Q: The target is a DUF952 domain-containing protein from Streptomyces, possibly just one domain of it: MIFHVVPLDDWLLAPDRPYSPRVLAEDGFIPCLADEERVLAVADARFRETVGPVMALMIDERRLDARVRWEPEPRILGRVNRSAVAGMLEVRRDEEGRALSLALWS

The starting design is a 79-residue minibinder: SKRMMREVNEIIRALYKIIHDLAEEFQRVLQALERERRKGENPARERRLEAALARLEFEVGIVRGEIAGFKALYRALAA

Co-folded model of the target and the binder:
């Protein structure tokens, strides 16, 4: 299981198509993380000022159409077929945007 | 004030939950349309399903516009 941190707004764009974030076009890959502690660290460092929910997509590497390269963090080398997403957690944040925990979105 | 910022954030979160529910319904209707197209037996139902997708896209657009407004308000309160 690998994780990808994304504002919910971006995940919900074009739900009829594979997930294709701007970073894929710009950098050639989708950055992912191997564990939840790393997810919180990235959310705290890079998504602190995001308005609205920040999510961690739980991606099953075995269900991905695209290849994954580990360097040392996992990188998805193409679009994410939505069937590869096994679940979704919310990054709970305080009023300053600090990442506190991961929880089922409710 | 911090109270108003919390209230605006709660509205934003509620609007995102609405979009999430609409997106899930969109997926269900899209799958039904794909099944109906494979059968090729009921053009009237295909048209109804296509109309339902268009309505869902329109509703998402409205909600996204509301979110953009509340995000702008949230940022103004934070300044």

How does it sit on the target?

A: All structures and outcomes here are computed predictions, not laboratory measurements. The binder uses two helices. On helix 1, Y16 lies against target L8, D9, G52 and P53, I19 meets target L12, and K17 and H20 rest on target W105. Binder R6 and R13 form salt bridges with target E95 and E90, respectively. On helix 2, R64 pairs with target D9, while K71 and Y74 touch target V51.

Q: What happens in the first round, with G61R?

A: G61, on binder helix 2, has no stable target contact. The variant ties with the start, which remains the running best. The arginine finds no partner either, probably because it is too far from the target.

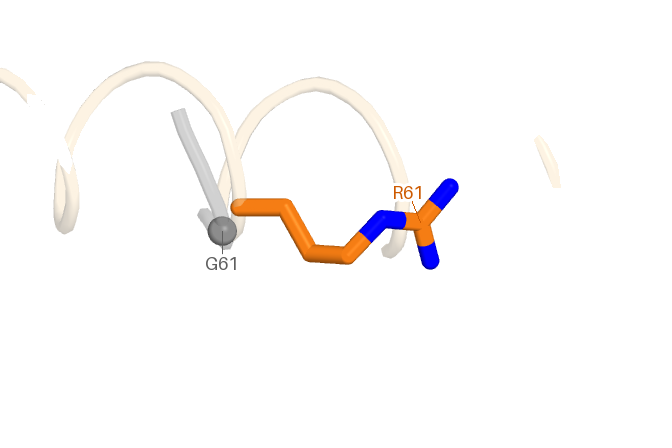
G61R, with the old side chain gray and the new one orange; target residues, blue in close-ups, are too distant to be drawn here. Only one of the repeated predictions is pictured each time, with dashes for its possible hydrogen bonds; the text counts only contacts that most of the models share.

Q: And L30K?

A: L30, on binder helix 1, rests against target D16. The prediction is essentially unchanged, so leucine stays. Lysine hydrogen-bonds to the D16 backbone, apparently an even trade for the packing.

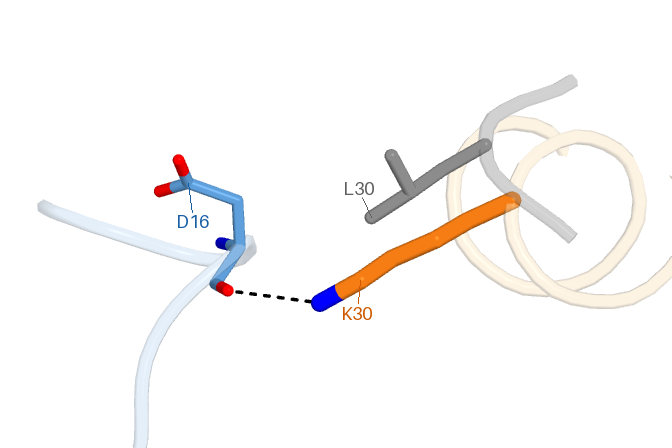
L30K beside target D16.

Q: What about Q27Y+Y74M?

A: Binder Q27, on helix 1, hydrogen-bonds to the backbone of target P15, and binder Y74 covers target V51. The pair matches the running best in silico and is not kept. Y27 only grazes target P15 and S83, and M74 has no lasting contact, suggesting that neither original interaction is essential here.

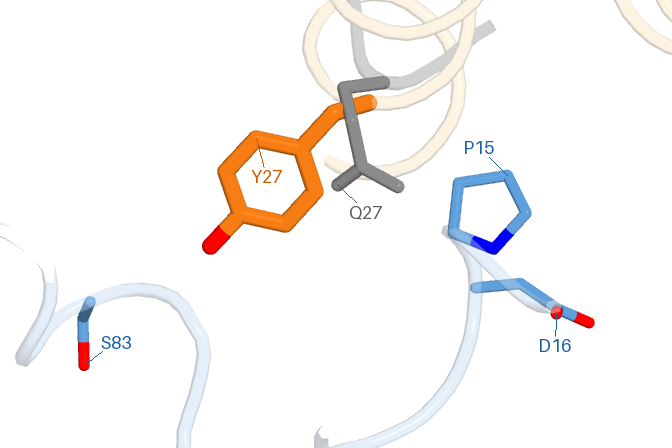
Q27Y with target P15, D16 and S83.

Q: How does R6Y+A23S fare?

A: On helix 1, R6 pairs with target E95, and A23 brushes target L12 and P15. The result is level, and the running best stands. Y6 lies against target D94 and E95, while S23 skims target L12. Binder K71 leaves target V51, but new contacts, including a salt bridge from binder K2 to target E96, may offset the losses.

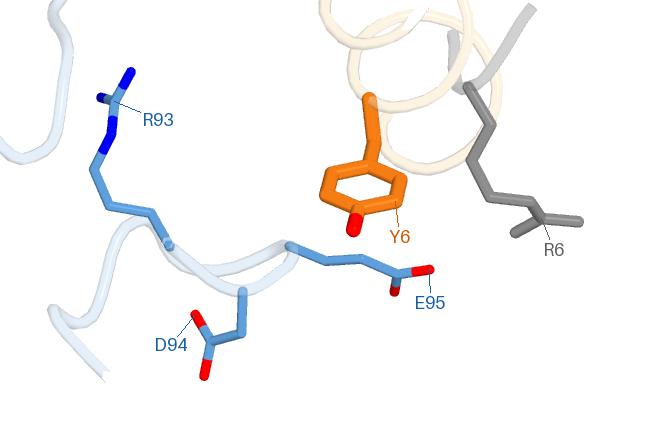
R6Y with target R93, D94 and E95.

Q: What does I19L+Q27Y do?

A: Binder I19 sits against target L12, and binder Q27 bonds to the target P15 backbone. This variant outperforms the start by a wide margin in silico and becomes the running best. L19 still meets target L12, and Y27 lightly touches target P15 and R82. Binder H20 shifts its packing from target W105 to L12. Leucine's different branching may improve the hydrophobic fit, and Q27Y brings no gain alongside Y74M, but neither mutation is isolated.

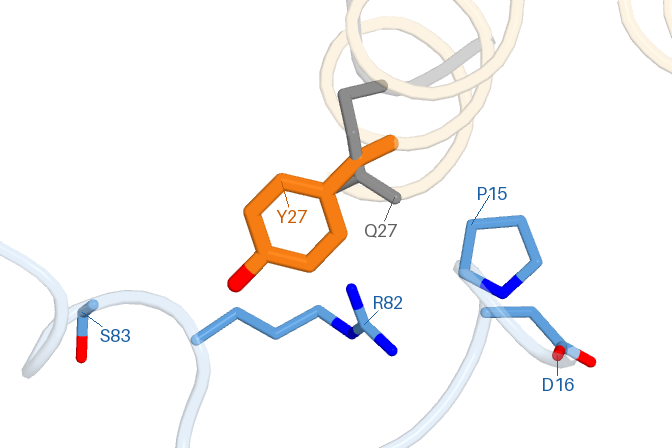
Q27Y with target P15, D16, R82 and S83.

Q: With both carried forward, what about R64Y?

A: Binder R64 now hydrogen-bonds to the backbone of target L12 and L13. Tyrosine underperforms in silico and is dropped. It only brushes target D9 and L12, and binder K71 loses a bond to the target V51 backbone. A rigid ring probably cannot reach backbone carbonyls as flexible arginine does.

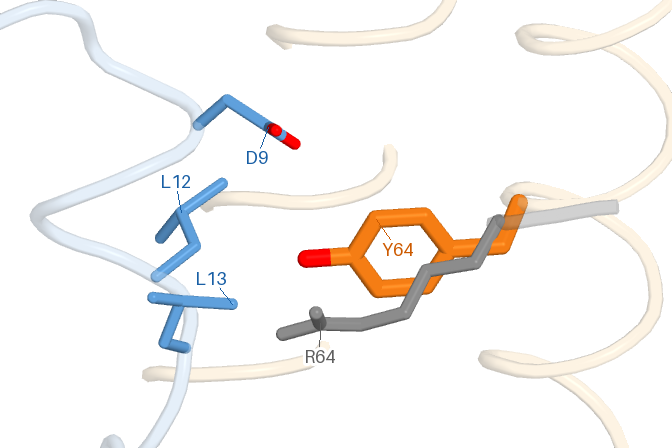
R64Y with target D9, L12 and L13.

Q: And R6H+I12Q?

A: Binder R6 holds target E95, while I12, also on helix 1, grazes target V51 and G52. In silico, the pair underperforms heavily and is discarded. Neither new residue keeps a stable contact, and binder H20 loses its hold on target L12, M88 and W105. Since R6Y+A23S tolerates losing the E95 salt bridge, lost packing there or a polar residue at position 12 may matter more.

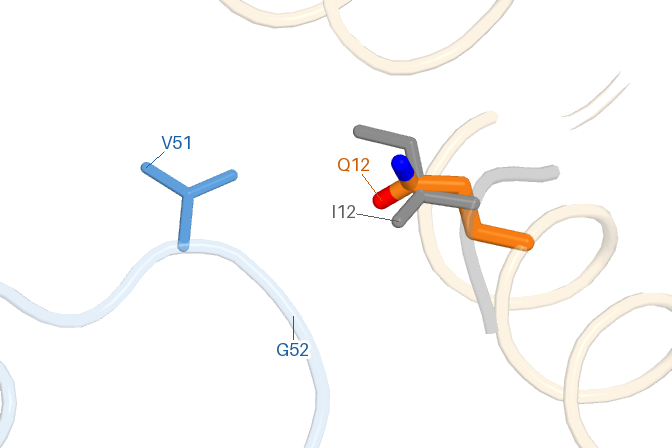
I12Q with target V51 and G52.

Q: What comes of V60M?

A: V60, on binder helix 2, has no consistent target partner. Methionine outperforms it in silico and joins the running best. M60 makes no steady contact in this round either, so the contacts leave the gain unexplained.

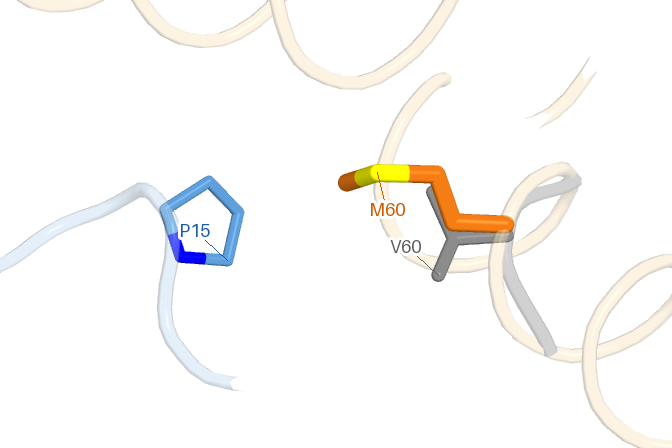
V60M near target P15.

Q: How about Y16Q+K17Q?

A: Binder Y16 spans target L8, D9, G52 and P53 and hydrogen-bonds to D9, while binder K17 lies on target W105. The variant greatly underperforms in silico and is set aside. It cannot be placed on the target with confidence, so its contacts are unknown. Losing the broad aromatic surface is a plausible cause, though either mutation could contribute.

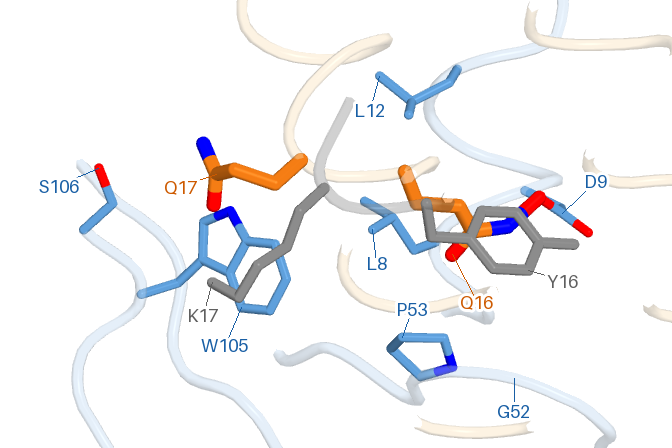
Y16Q+K17Q with target L8, D9, L12, G52, P53, W105 and S106.

Q: What happens with R13K+L19I?

A: Binder R13 pairs with target E90, close to the like-charged target R92, and binder L19 meets target L12. This pair underperforms by a large margin in silico and is not kept. K13 retains the salt bridge and I19 the L12 contact, but binder H20 loses target L12 and binder A23 loses target P15. The H20 change reverses the one seen with I19L+Q27Y, hinting that leucine helps seat its neighbor, although R13K may share responsibility.

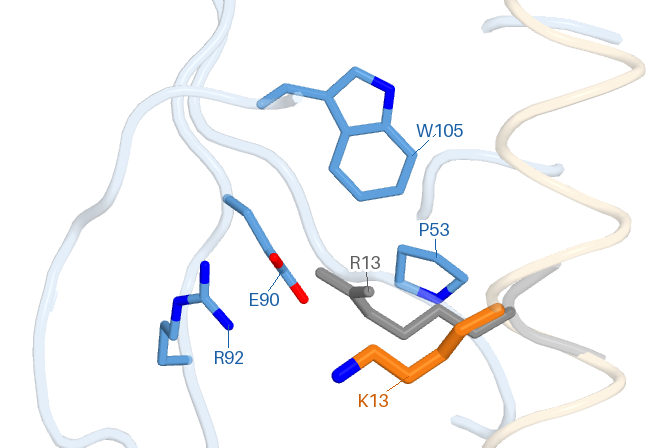
R13K with target P53, E90, R92 and W105.

Q: And K17R+L53K?

A: Binder K17 rests on target W105, and L53, on binder helix 2, has no regular partner. The variant draws with the running best, which stays. R17 keeps the W105 contact, probably because either long side chain can lie along the ring, and K53 makes no stable contact.

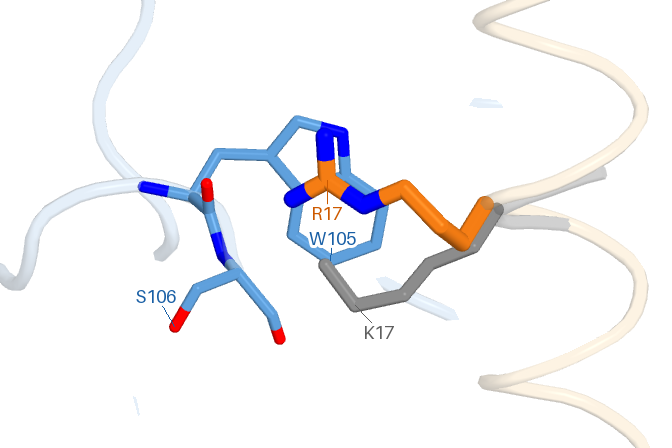
K17R with target W105 and S106.

Q: What does Y16G+R64F give?

A: Binder Y16 covers the patch around target L8 and P53, and binder R64 bonds to the target L12 backbone. The combination underperforms in silico and is dropped. G16 merely skims target L8 and W105, while F64 lies against target D9, L12 and L13. Binder H20 also loses its hydrogen bond to target W105. The new ring's packing seems insufficient to replace the tyrosine and the lost bonds.

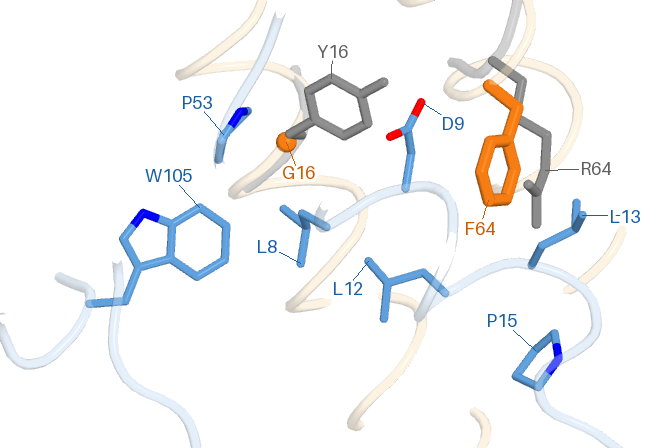
Y16G+R64F with target L8, D9, L12, L13, P15, P53 and W105.

Q: What about K17S+R64Q?

A: Binder K17 touches target W105, and binder R64 reaches the target L12 backbone. The running best holds, as this variant underperforms sharply in silico. S17 still touches W105, but Q64 has no steady partner. Glutamine may be too short for the backbone bond, though a cost from serine cannot be excluded.

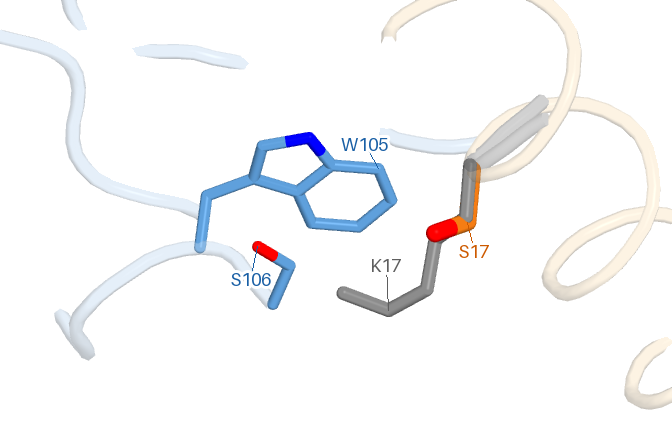
K17S with target W105 and S106.

Q: And L53K alone?

A: Binder L53 makes no lasting target contact. The mutation is neutral in silico and is not adopted. Lysine likewise finds no partner, which probably explains the tie.

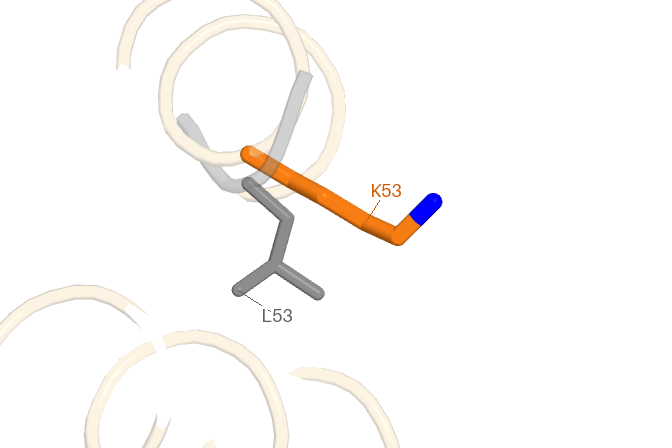
L53K, with no target residue close enough to be drawn.

Q: How does H20L+M60V do?

A: Binder H20 nestles against target L12 and M88 and hydrogen-bonds to target W105, while binder M60 has no stable contact. In silico the variant underperforms severely, so both residues stay. L20 keeps only M88, and V60 gains no partner. Leucine cannot make histidine's hydrogen bond, which may add to the cost of undoing the favorable V60M.

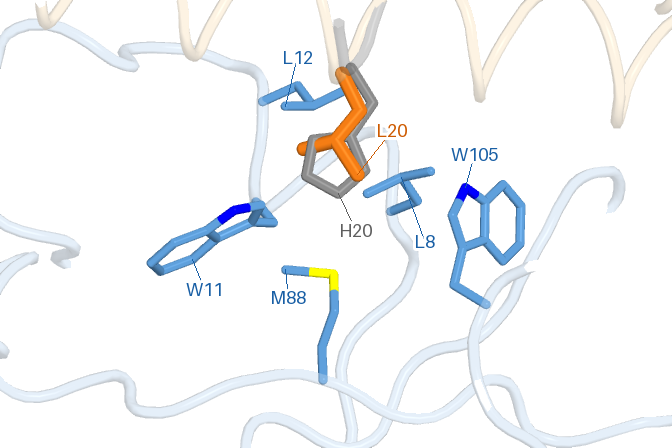
H20L with target L8, W11, L12, M88 and W105.

Q: What happens with L19D+Y74F?

A: Binder L19 contacts target L12, and binder Y74 contacts target V51. The pair strongly underperforms in silico and is discarded. Both contacts persist, and others appear, including a salt bridge from binder K71 to target D9. Pressing a charged aspartate against the target's leucine is the likelier penalty, since phenylalanine removes only a hydroxyl, but the effects are not separated.

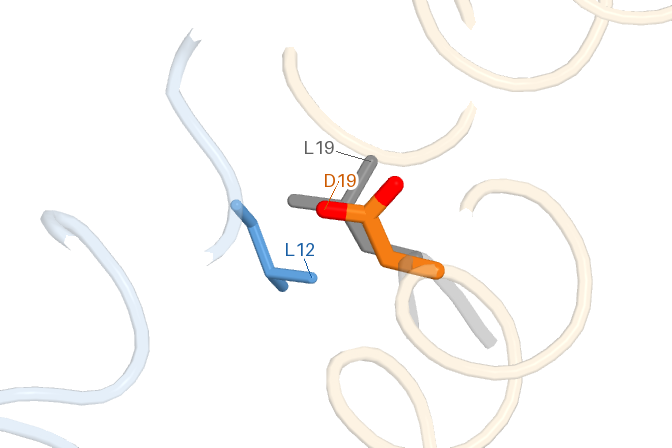
L19D beside target L12.

Q: And L30T+L53K?

A: Binder L30 leans on target D16, and binder L53 has no steady contact. Together the mutations outperform the running best in silico, and both are kept. T30 stays against D16, K53 now forms a salt bridge with it, and binder R75 reaches target V51. Because L53K alone is neutral, the smaller, polar threonine may give lysine access to the aspartate, or may help in its own right.

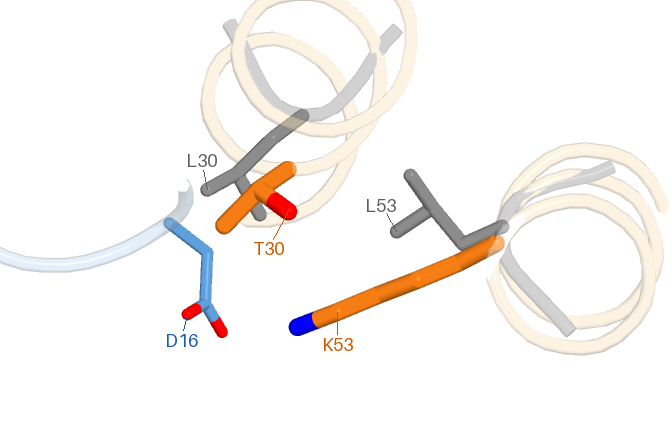
L30T+L53K with target D16.

Q: What does K17R do on this background?

A: Binder K17 still lies on target W105. Arginine performs about equally in silico, so lysine stays. R17 keeps W105 and adds packing and a backbone hydrogen bond at target S106, perhaps worth little at an exposed chain end.

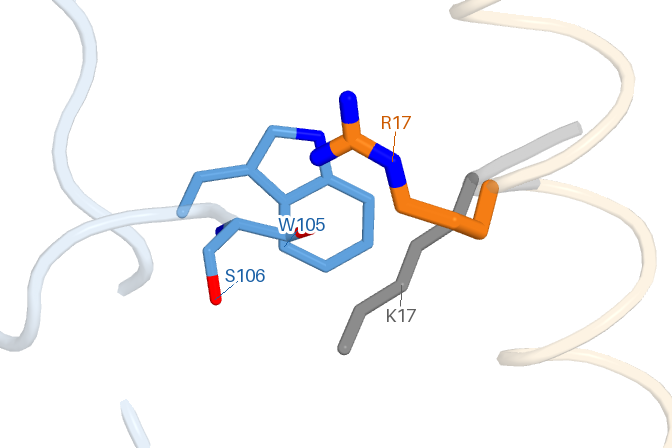
K17R beside target W105 and S106.

Q: Which design is best overall?

A: It carries I19L+Q27Y+L30T+L53K+V60M, far outperforms the start in silico, and has a confidently predicted interface: SKRMMREVNEIIRALYKILHDLAEEFYRVTQALERERRKGENPARERRLEAAKARLEFEMGIVRGEIAGFKALYRALAA

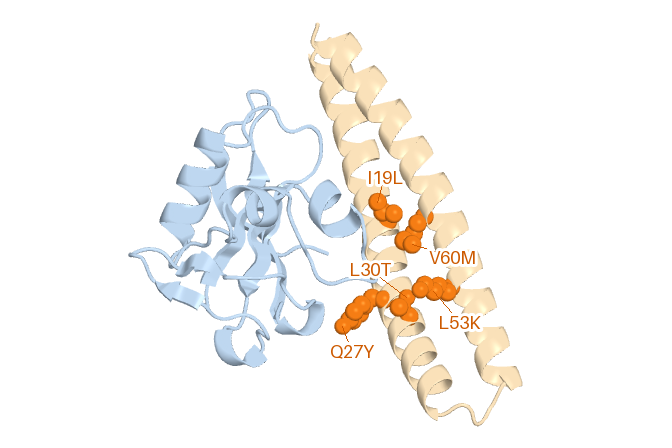
The whole final complex, with the target pale blue, the binder pale orange and side chains that differ from the start as orange spheres.

Q: What does this target want from a binder?

A: The predictions favor a closely fitted center on binder helix 1. That means aromatic Y16 across target L8, D9, G52 and P53, leucine at 19 against target L12, and H20 touching target L12 and M88 while bonding to W105. Beside them, lysine or arginine at 17 suits target W105. The evidence for positions 16, 19 and 20 comes from paired mutations, so their individual weights are uncertain.

Around that center, the favored design matches acidic residues with long, positive side chains: binder R6 with target E95, binder R13 with target E90, and binder K53 with target D16 when threonine occupies position 30. On helix 2, arginine is preferred at 64, where it reaches the target L12 backbone, and methionine at 60, which meets target P15 in the final model.

The predictions disfavor variants that remove the ring at 16, put a charge at 19, replace H20 with leucine or give up R64, as well as R6H+I12Q and R13K+L19I. An added contact alone, as with K17R, does not ensure better predicted binding.